# Designing a nanobody against a RES domain-containing protein

The target was a RES domain-containing protein from Sphingomonadales: MDVWPDNWPIVRAFTAISTQWRTAPIGMGAYRYLGLDYTAAKAGLEMAGITVTAEQWKGVRVMERAATIELNGGEG

The starting nanobody, numbered sequentially along its chain: QVQLQESGGGLVQPGGSLRLSCAASGDFSRIDIVGWYRQAPGHQRELVAVKVLKEFIGYTESVKGRFTISRDNARKMVYLQMNSLKPEDTAVYYCNARRFAPRGAPPSEYNYWGQGTQVTVSS

Modelled complex:
């Protein structure tokens, strides 16, 4: 999908919280990724001085879904 | 474990172009996010360009339309093409590579930095 409007605020926010994944171990050092921890993500954005609008947050959620599929060996 | 080394910096006149290269060694295939940061004297390091997975690319407003980030997995390279350079682009540019990580993972397991390359734009 290449029709996204200005992506900078969304991609910047997502990058800042890219380490706040909830996971379940599945053995052998591997994880199933369950989605972002929104409480930790909110704290991370605040400490980084990043604010997002509700509309921009929807874009972050789109990126979260795409990343979750990829991290769990998703089909593309 | 990924090691990053930047090259391609230098002195250039306003309006000129440079291509920064970032050579990765180690397990580059696990890297989910590549980016370029810059830091001018007396300023905090700032994110300039970032590519998340294969489809999400962002640029800070001051470089949008002038800079292009790209990634070559076969060669383990990250690039920043910088066109129409301005004096305010003068900074040390750092390559950054990250993998998605569970909460609580140590930074050494998911976040890697190069040593930086100086870009100076002056007439």
């Amino acid at each position: 999908m290449d029709v996204w409007p200005d992506n900078w605020p969304i991609v910047r926010a997502f990058t800042a919280i890219s380490t706040q994944w909830r996971t379940a171990p599945i053995g052998m050092g591997a994880y199933r990724y369950l989605g972002l921890d929104y409480t930790a993500a909110k704290a991370g954005l605040e400490m980084a001085g990043i604010t997002v609008t509700a509309e921009q947050w929807k874009g972050v959620r789109v990126m979260e879904r795409a990343a979750t599929i990829e991290l769990n060996g998703g089909e593309g | 474990q990924v090691q990053l080394q930047e090259s391609g910096g230098g002195l250039v006149q306003p309006g000129g172009s440079l291509r920064l290269s970032c050579a990765a060694s180690g397990d580059f295939s696990r890297i989910d996010i590549v980016g370029w940061y810059r830091q001018a004297p007396g300023h905090q390091r700032e994110l300039v360009a970032v590519k998340v997975l294969k489809e999400f690319i962002g640029y800070t407003e001051s470089v949008k339309g002038r800079f292009t980030i790209s990634r070559d997995n076969a060669r383990k390279m990250v690039y920043l093409q910088m066109n129409s350079l301005k004096p305010e682009d003068t900074a040390v540019y750092y390559c950054n590579a990250r993998r998605f990580a569970p909460r609580g993972a140590p930074p050494s397991e998911y976040n890697y930095w190069g040593q930086g390359t100086q870009v100076t734009v002056s007439s």

All structures here were computed, and every reported effect reflects a model's assessment of the predicted interface, not a measurement.

## CDR2 and the target's helices

The first mutant, G58N+Y59F, underperformed the starting design in silico. In the binder's CDR2, Gly58 had only grazed the target's Trp8 and Val11. Asn58 pressed against both and hydrogen-bonded to the target's Asn7 and Trp4 backbone, while position 59 stayed marginal. Over in CDR3, Pro102 lost the target's Tyr31. The added bonds brought no net benefit, though neither mutation could be blamed individually, and the starting design remained the current lead.

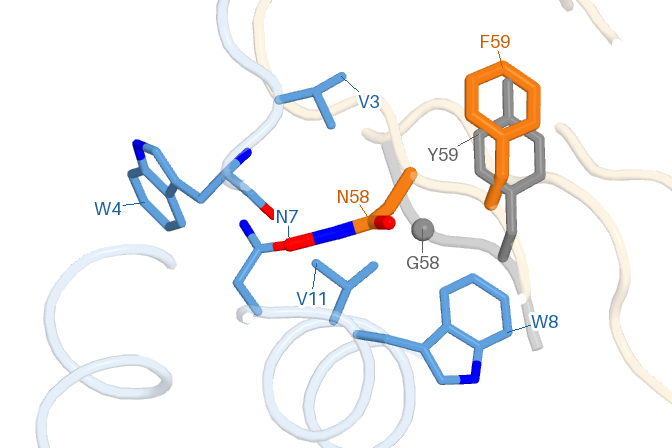
G58N+Y59F near the target's Trp4, Asn7, Trp8 and Val11, with old side chains in gray, new ones in orange and target residues in blue. Here and below, any dashes link polar atoms that lie close in one sampled model; the text goes by what most predictions agree on, which may be fewer bonds.

Y59K performed about the same as the current lead. Tyr59 had brushed the target's Trp8, and the lysine brushed Trp8 and Asp6 without forming a salt bridge. The position seemed too peripheral for an exchange of ring for charge to matter.

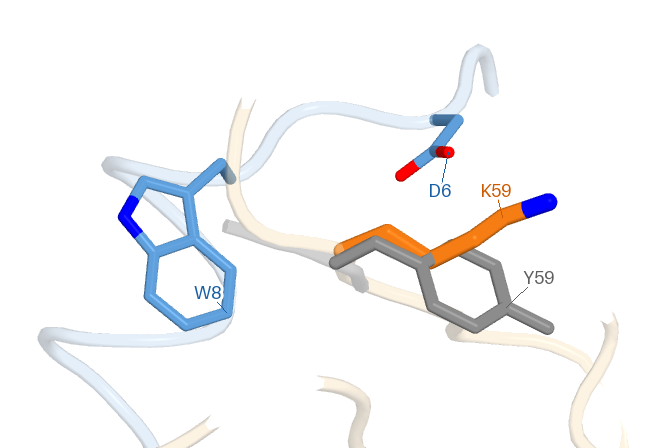
Y59K beside the target's Asp6 and Trp8.

K54R also made little predicted difference. The binder's Lys54 had no consistent partner, whereas arginine formed salt bridges with the target's Glu70 and Glu75. Exposed charge pairs compete with water, which may explain the lack of a gain. Neither this mutation nor Y59K was kept.

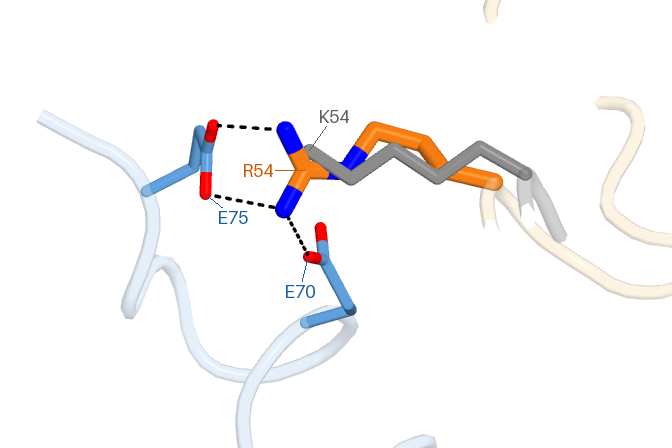
K54R with the target's Glu70 and Glu75.

K54R+G58N+R98Q was expected to hurt. Arg54 again paired with the target's Glu70, and Gln98 in CDR3 stayed at the fringe near Thr15, much like the arginine it replaced. Asn58 leaned on the target's Trp8 and bonded to the Asp6 backbone. Having appeared in both underperforming mutants, G58N was the likeliest cause, but it had not been isolated.

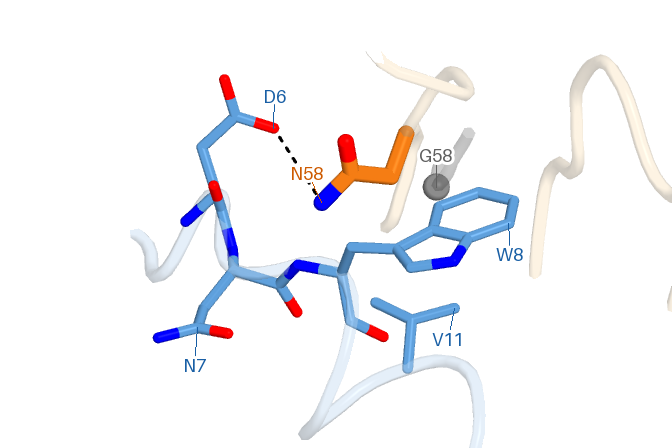
G58N among the target's Asp6, Asn7, Trp8 and Val11.

## The hydrophobic patch and its rim

F56P+F100M came out level with the current lead. The binder's Phe100, in CDR3, had nestled among the target's Phe14, Ser18, Trp21, Ala67 and Leu71. Methionine kept the hydrophobic partners and gained a backbone hydrogen bond to Tyr33. In CDR2, Pro56 retained the target's Met63 but traded Ala66 for Trp4. Both mutations could have been neutral, or their effects could have cancelled, and the pair was set aside.

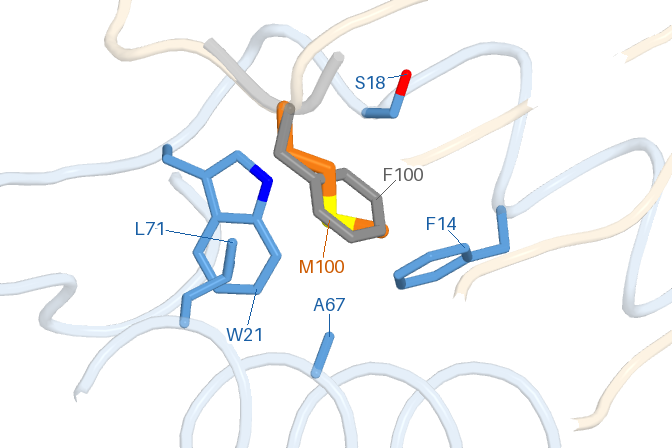
F100M amid the target's Phe14, Ser18, Trp21, Ala67 and Leu71.

With E55D, the prediction hardly moved. This CDR2 residue went from skimming the target's Ala66 to skimming Met1, so shortening the acidic side chain probably had little to disturb.

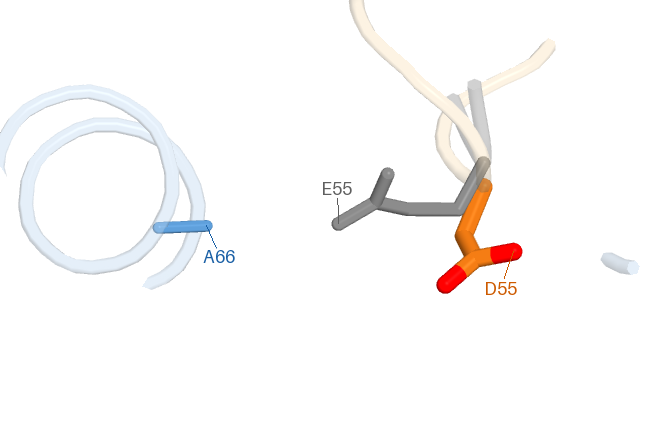
E55D near the target's Ala66.

D32G+R98H was expected neither to help nor to hurt. Glycine gave up a faint contact between CDR1 and the target's Leu71, and His98 remained loosely placed by Thr15 and Ser18. Neither binder position appeared to carry much of the interface, and the current lead stayed unchanged.

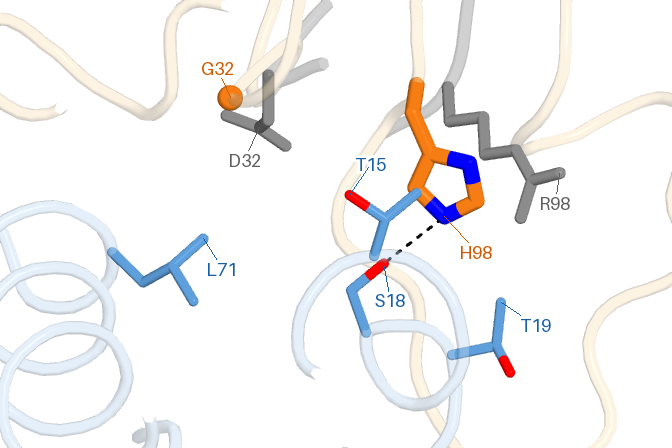
D32G+R98H with the target's Thr15, Ser18, Thr19 and Leu71.

## CDR3 along the Trp21 strand

I57D+R103K+Y110F matched the current lead in silico without displacing it. In CDR3, Lys103 reproduced the arginine's salt bridge with the target's Asp37 and its backbone bond with Trp21. Position 57 in CDR2 stayed marginal. Phe110, near the end of CDR3, lost the tyrosine's contact with the target's Thr19, at no evident overall cost.

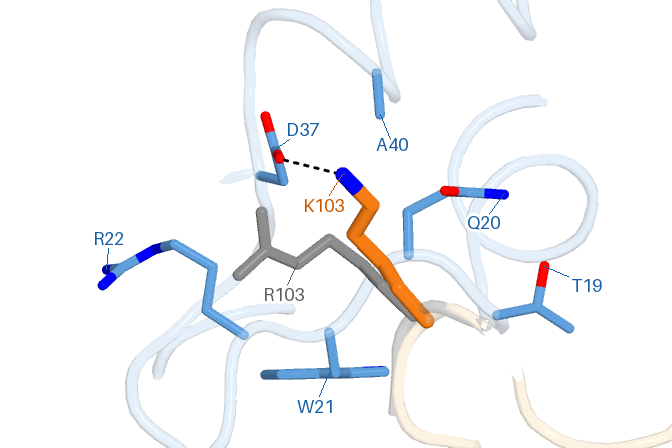
R103K with the target's Gln20, Trp21 and Asp37.

R103V was likewise neutral in the prediction and was not adopted. Valine gave up the salt bridge to the target's Asp37, but its backbone bonded to Thr19 as well as Trp21, and the binder's Ala101 also paired with the Trp21 backbone. Valine favors an extended conformation, so better main-chain pairing may have offset the lost charge.

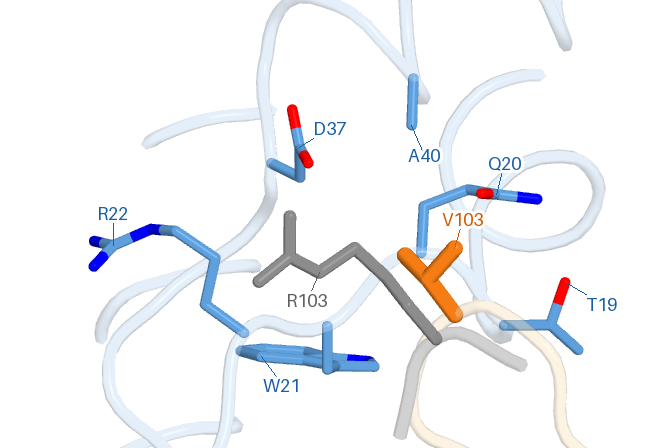
R103V alongside the target's Thr19, Gln20, Trp21 and Asp37.

F100M+R103V outperformed the starting design in silico and became the current lead. Met100 lay against the target's Phe14, Trp21, Ala67 and Leu71, as phenylalanine had. Val103 kept its backbone bonds to the target's Thr19 and Trp21, while Ala101 gained backbone bonds to Gln20 and Trp21.

Since R103V alone had been neutral, methionine made the difference in this setting, although it may have needed the valine. A flexible side chain plausibly filled the hydrophobic patch while letting CDR3 settle against the target's strand.

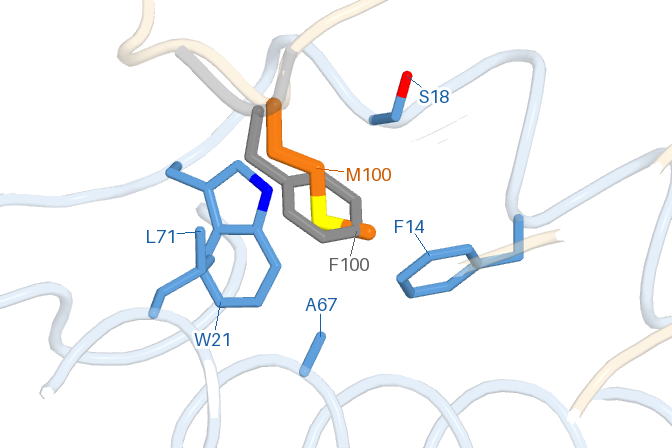
F100M with the target's Phe14, Ser18, Trp21, Ala67 and Leu71.

## Around Phe14 and Trp8

V52I was expected to help, and it was carried into the current lead. In CDR2, valine had touched the target's Phe14 and Met63, whereas isoleucine kept only Phe14. CDR3 adjusted too: Arg98 bonded to the target's Thr15 backbone, and Met100 left Ala67 but gained Ser18 and a backbone bond to Tyr33. The slightly larger side chain may have seated the loops better, although its own contacts did not explain the gain.

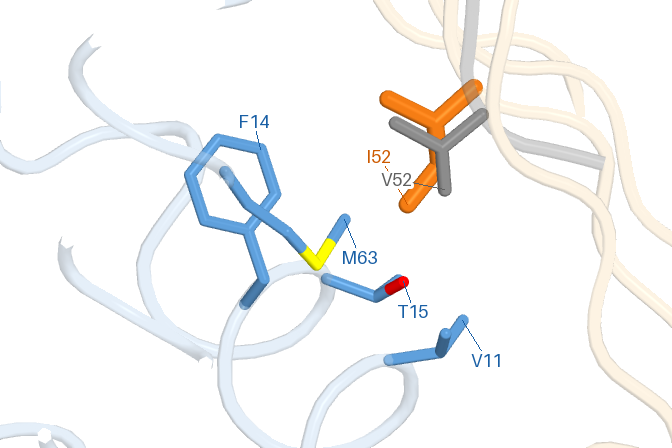
V52I among the target's Val11, Phe14, Thr15 and Met63.

On its own, G58N underperformed the current lead in silico. Asparagine again turned glycine's light touch into close contact with the target's Trp8 and Val11, this time with a hydrogen bond to Asp6. Meanwhile, the binder's Phe56 lost the target's Ala66, and Ala101 lost its backbone bond to Gln20. A side chain here seemed to nudge the binder out of its preferred position, which would also fit both earlier mutants containing Asn58.

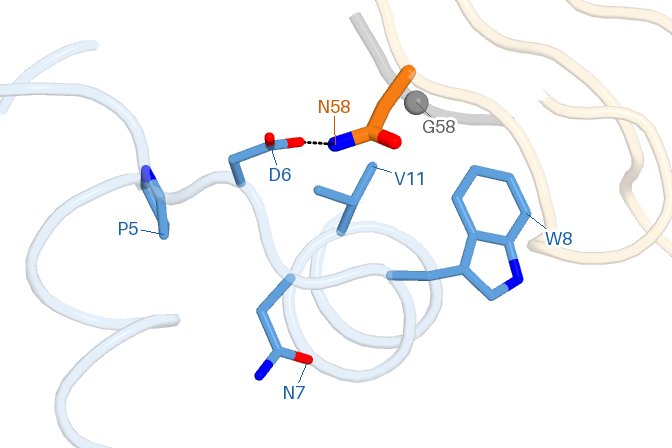
G58N next to the target's Asp6, Asn7, Trp8 and Val11.

## CDR3 beside Thr19 and Tyr31

Y110L was expected to hurt badly. In the current lead, the binder's Tyr110 hydrogen-bonded to the target's Tyr31. Leucine could not, and rested against Thr19 instead, while Ala101 lost both its Thr19 contact and its backbone bond to Gln20. Phenylalanine had been tolerated in an earlier combination, so the missing hydroxyl was probably not the whole story. The aromatic ring may have helped support CDR3.

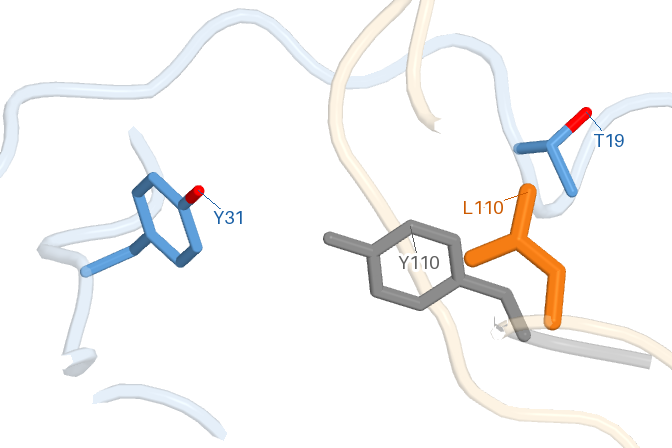
Y110L with the target's Thr19 and Tyr31.

R99D+P102Y also underperformed by a wide margin in silico, and the binder shifted on the target. Arg99 had bonded to the target's Gly29 backbone, but aspartate found no lasting partner. Pro102 had fitted against the target's Thr23 and Tyr31, whereas tyrosine only grazed Tyr33. Met100 also lost the target's Trp21 and its bond to Tyr33. Reversing the charge or replacing the compact, rigid proline could each have unsettled the loop.

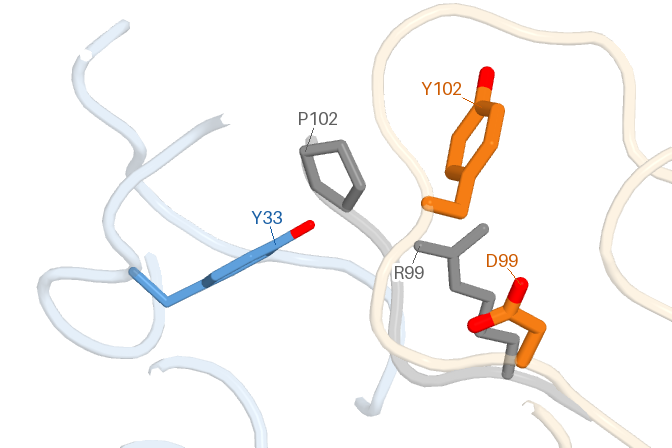
R99D+P102Y near the target's Tyr33, with the old binder superimposed on the new pose.

## Glu70 and the edges of CDR3

K54R+R98Q+V103P outperformed the current lead in silico and took its place. Lys54 had simply rested against the target's Glu70, while arginine added a salt bridge and a backbone hydrogen bond. Gln98 bonded to the target's Ser18 in place of Arg98's bond to Thr15. Pro103 kept its contact with the target's Gln20 but lost valine's backbone bonds, and may have compensated by stiffening the loop.

CDR1 joined in as well, with Arg30 bonding to the target's Met28 and Gly29 backbone and Asp32 meeting Leu71. No single mutation could be credited, and K54R alone had been neutral in the starting design.

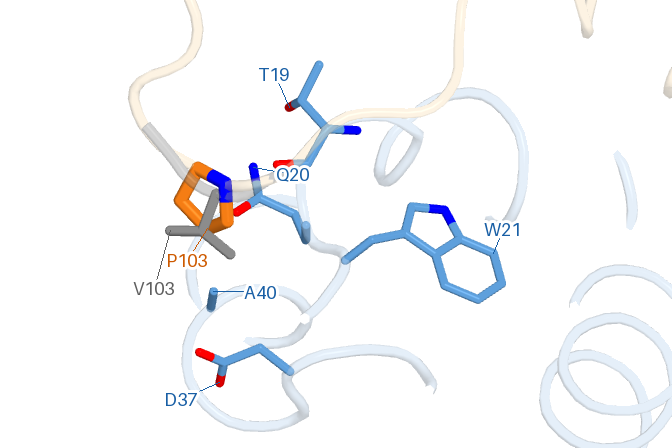
V103P beside the target's Thr19, Gln20, Trp21, Asp37 and Ala40.

## Trp8 and the CDR1 contacts

G58M was expected to hurt considerably. Where glycine had made only glancing contact, methionine spread across the target's Trp4, Asn7, Trp8 and Val11. Yet the binder's Arg30 lost its bonds to the target's Met28 and Gly29, and framework Leu47 lost Thr15. With polar and hydrophobic replacements both faring poorly, position 58 apparently needed glycine's small size or its backbone freedom.

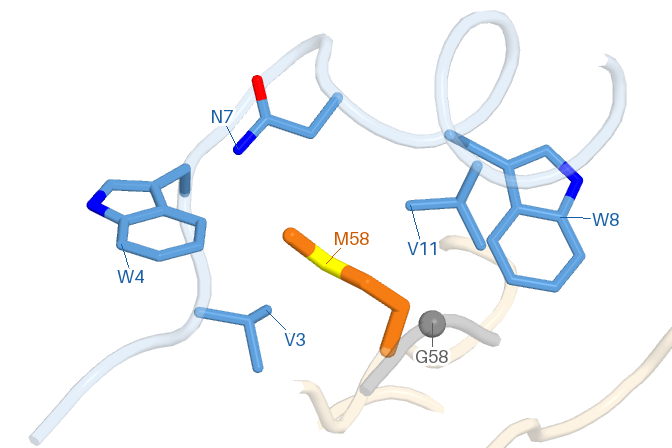
G58M against the target's Trp4, Asn7, Trp8 and Val11.

R30V+R54N underperformed the current lead in silico. Valine could not reproduce Arg30's hydrogen bonds to the target's Met28 and Gly29 backbone. Asn54 still hydrogen-bonded to the target's Glu70, but the salt bridge was gone, and the binder's Glu55 now sat close to that like charge. Either lost arginine could have accounted for the decline.

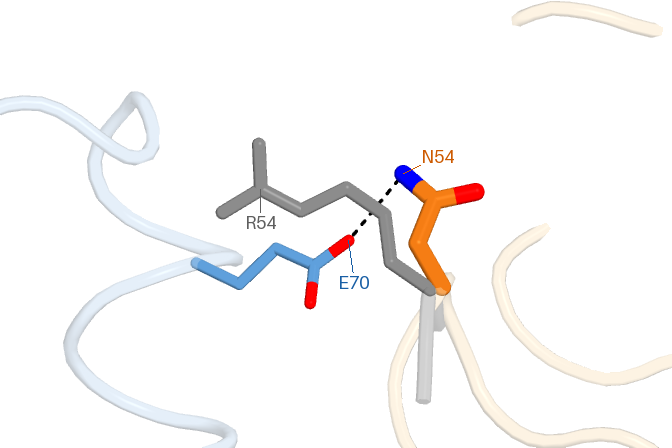
R54N with the target's Glu70.

## The patch around Leu71

M100R was expected to hurt severely. Arginine kept the target's Tyr33 and Leu71 but lost methionine's contacts with Phe14 and Trp21 and its backbone bond to Tyr33. The CDR1 contacts made by Arg30 and Asp32 also disappeared. This patch had accepted both phenylalanine and methionine, so it probably could not accommodate a charged group that is costly to remove from water.

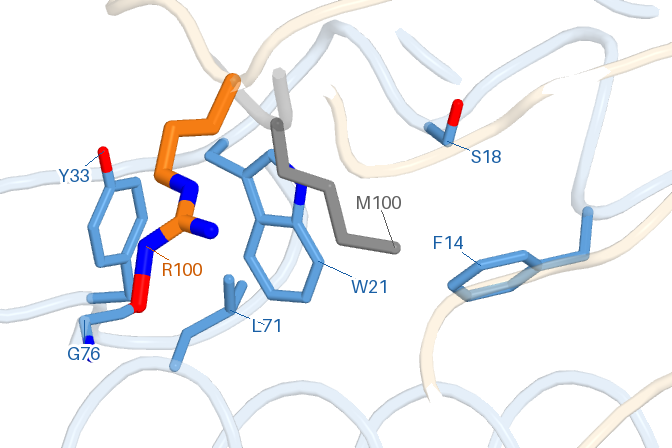
M100R among the target's Phe14, Trp21, Tyr33 and Leu71.

R30H+L53E+F56L fell far below the current lead in silico, and the model could not place the binder reliably. Previously, Arg30 had bonded to the target's Met28 and Gly29, Leu53 had covered Ala67, Glu70 and Leu71, and Phe56 had rested on Met63 and Ala66. Glu53 would put an acid on a largely hydrophobic surface beside the target's Glu70, making it a plausible culprit. Without a trustworthy structure or separate mutants, that remained a guess.

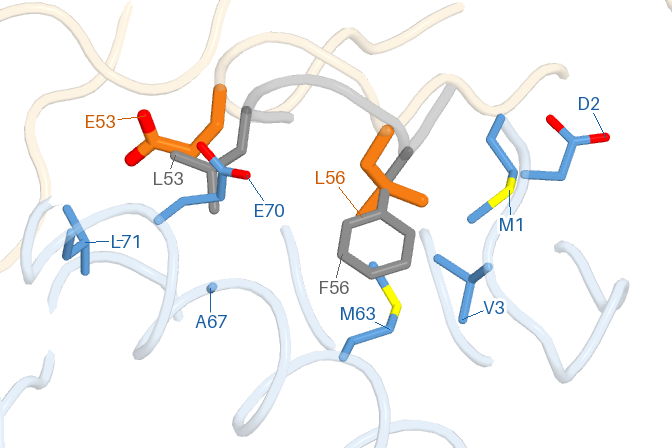
L53E+F56L with the target's Met63, Ala67, Glu70 and Leu71.

## What the target favors

The best design overall carried V52I+K54R+R98Q+F100M+R103P. It far outperformed the starting nanobody in silico, and its interface was predicted with confidence.

Its sequence was: QVQLQESGGGLVQPGGSLRLSCAASGDFSRIDIVGWYRQAPGHQRELVAVKILREFIGYTESVKGRFTISRDNARKMVYLQMNSLKPEDTAVYYCNAQRMAPPGAPPSEYNYWGQGTQVTVSS

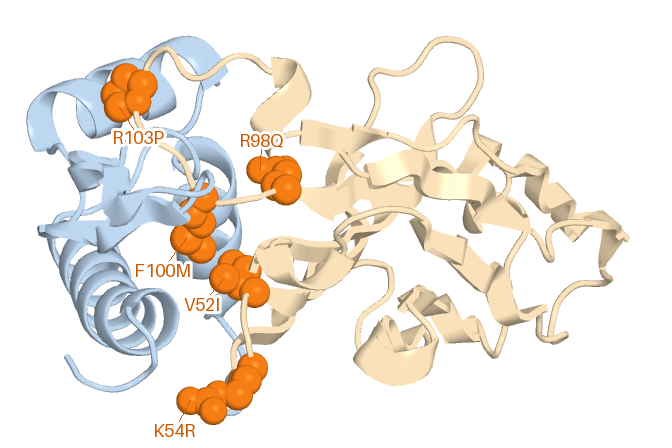
The final complex, with the target in pale blue, the binder in pale orange and side chains that differ from the start as orange spheres.

The predictions favored a hydrophobic center. Binder position 100 did best as methionine, reaching the target's Phe14, Trp21, Tyr33 and Leu71, and position 52 preferred isoleucine to valine against Phe14. The binder's Leu53 and Phe56 covered the target helix from Met63 to Leu71, while framework Leu47 and Thr60 met Trp8, though none of these was tested alone.

Around that center, the predictions favored a CDR3 able to pair with the target's backbone. Ala101 bonded to the target's Ser18, Gln20 and Trp21, Pro102 sat against Thr23 and Tyr31, and an aromatic residue at 110 appeared useful. Position 103 did not need a positive charge, and proline served in the best combination. At the rim, the favored design used Arg30 and Arg99 to reach the target's backbone around Gly29, Arg54 to pair with Glu70, and Gln98 to bond with Ser18.

The predictions argued against replacing Gly58, putting a charge at 100 or swapping Tyr110 for leucine. They also disfavored the combinations that removed Arg30 and Arg54, altered Arg99 and Pro102, or placed an acid at 53. Extra contacts at one position were a poor guide, and the modelled interface fared best when CDR3 stayed seated along the target's strand.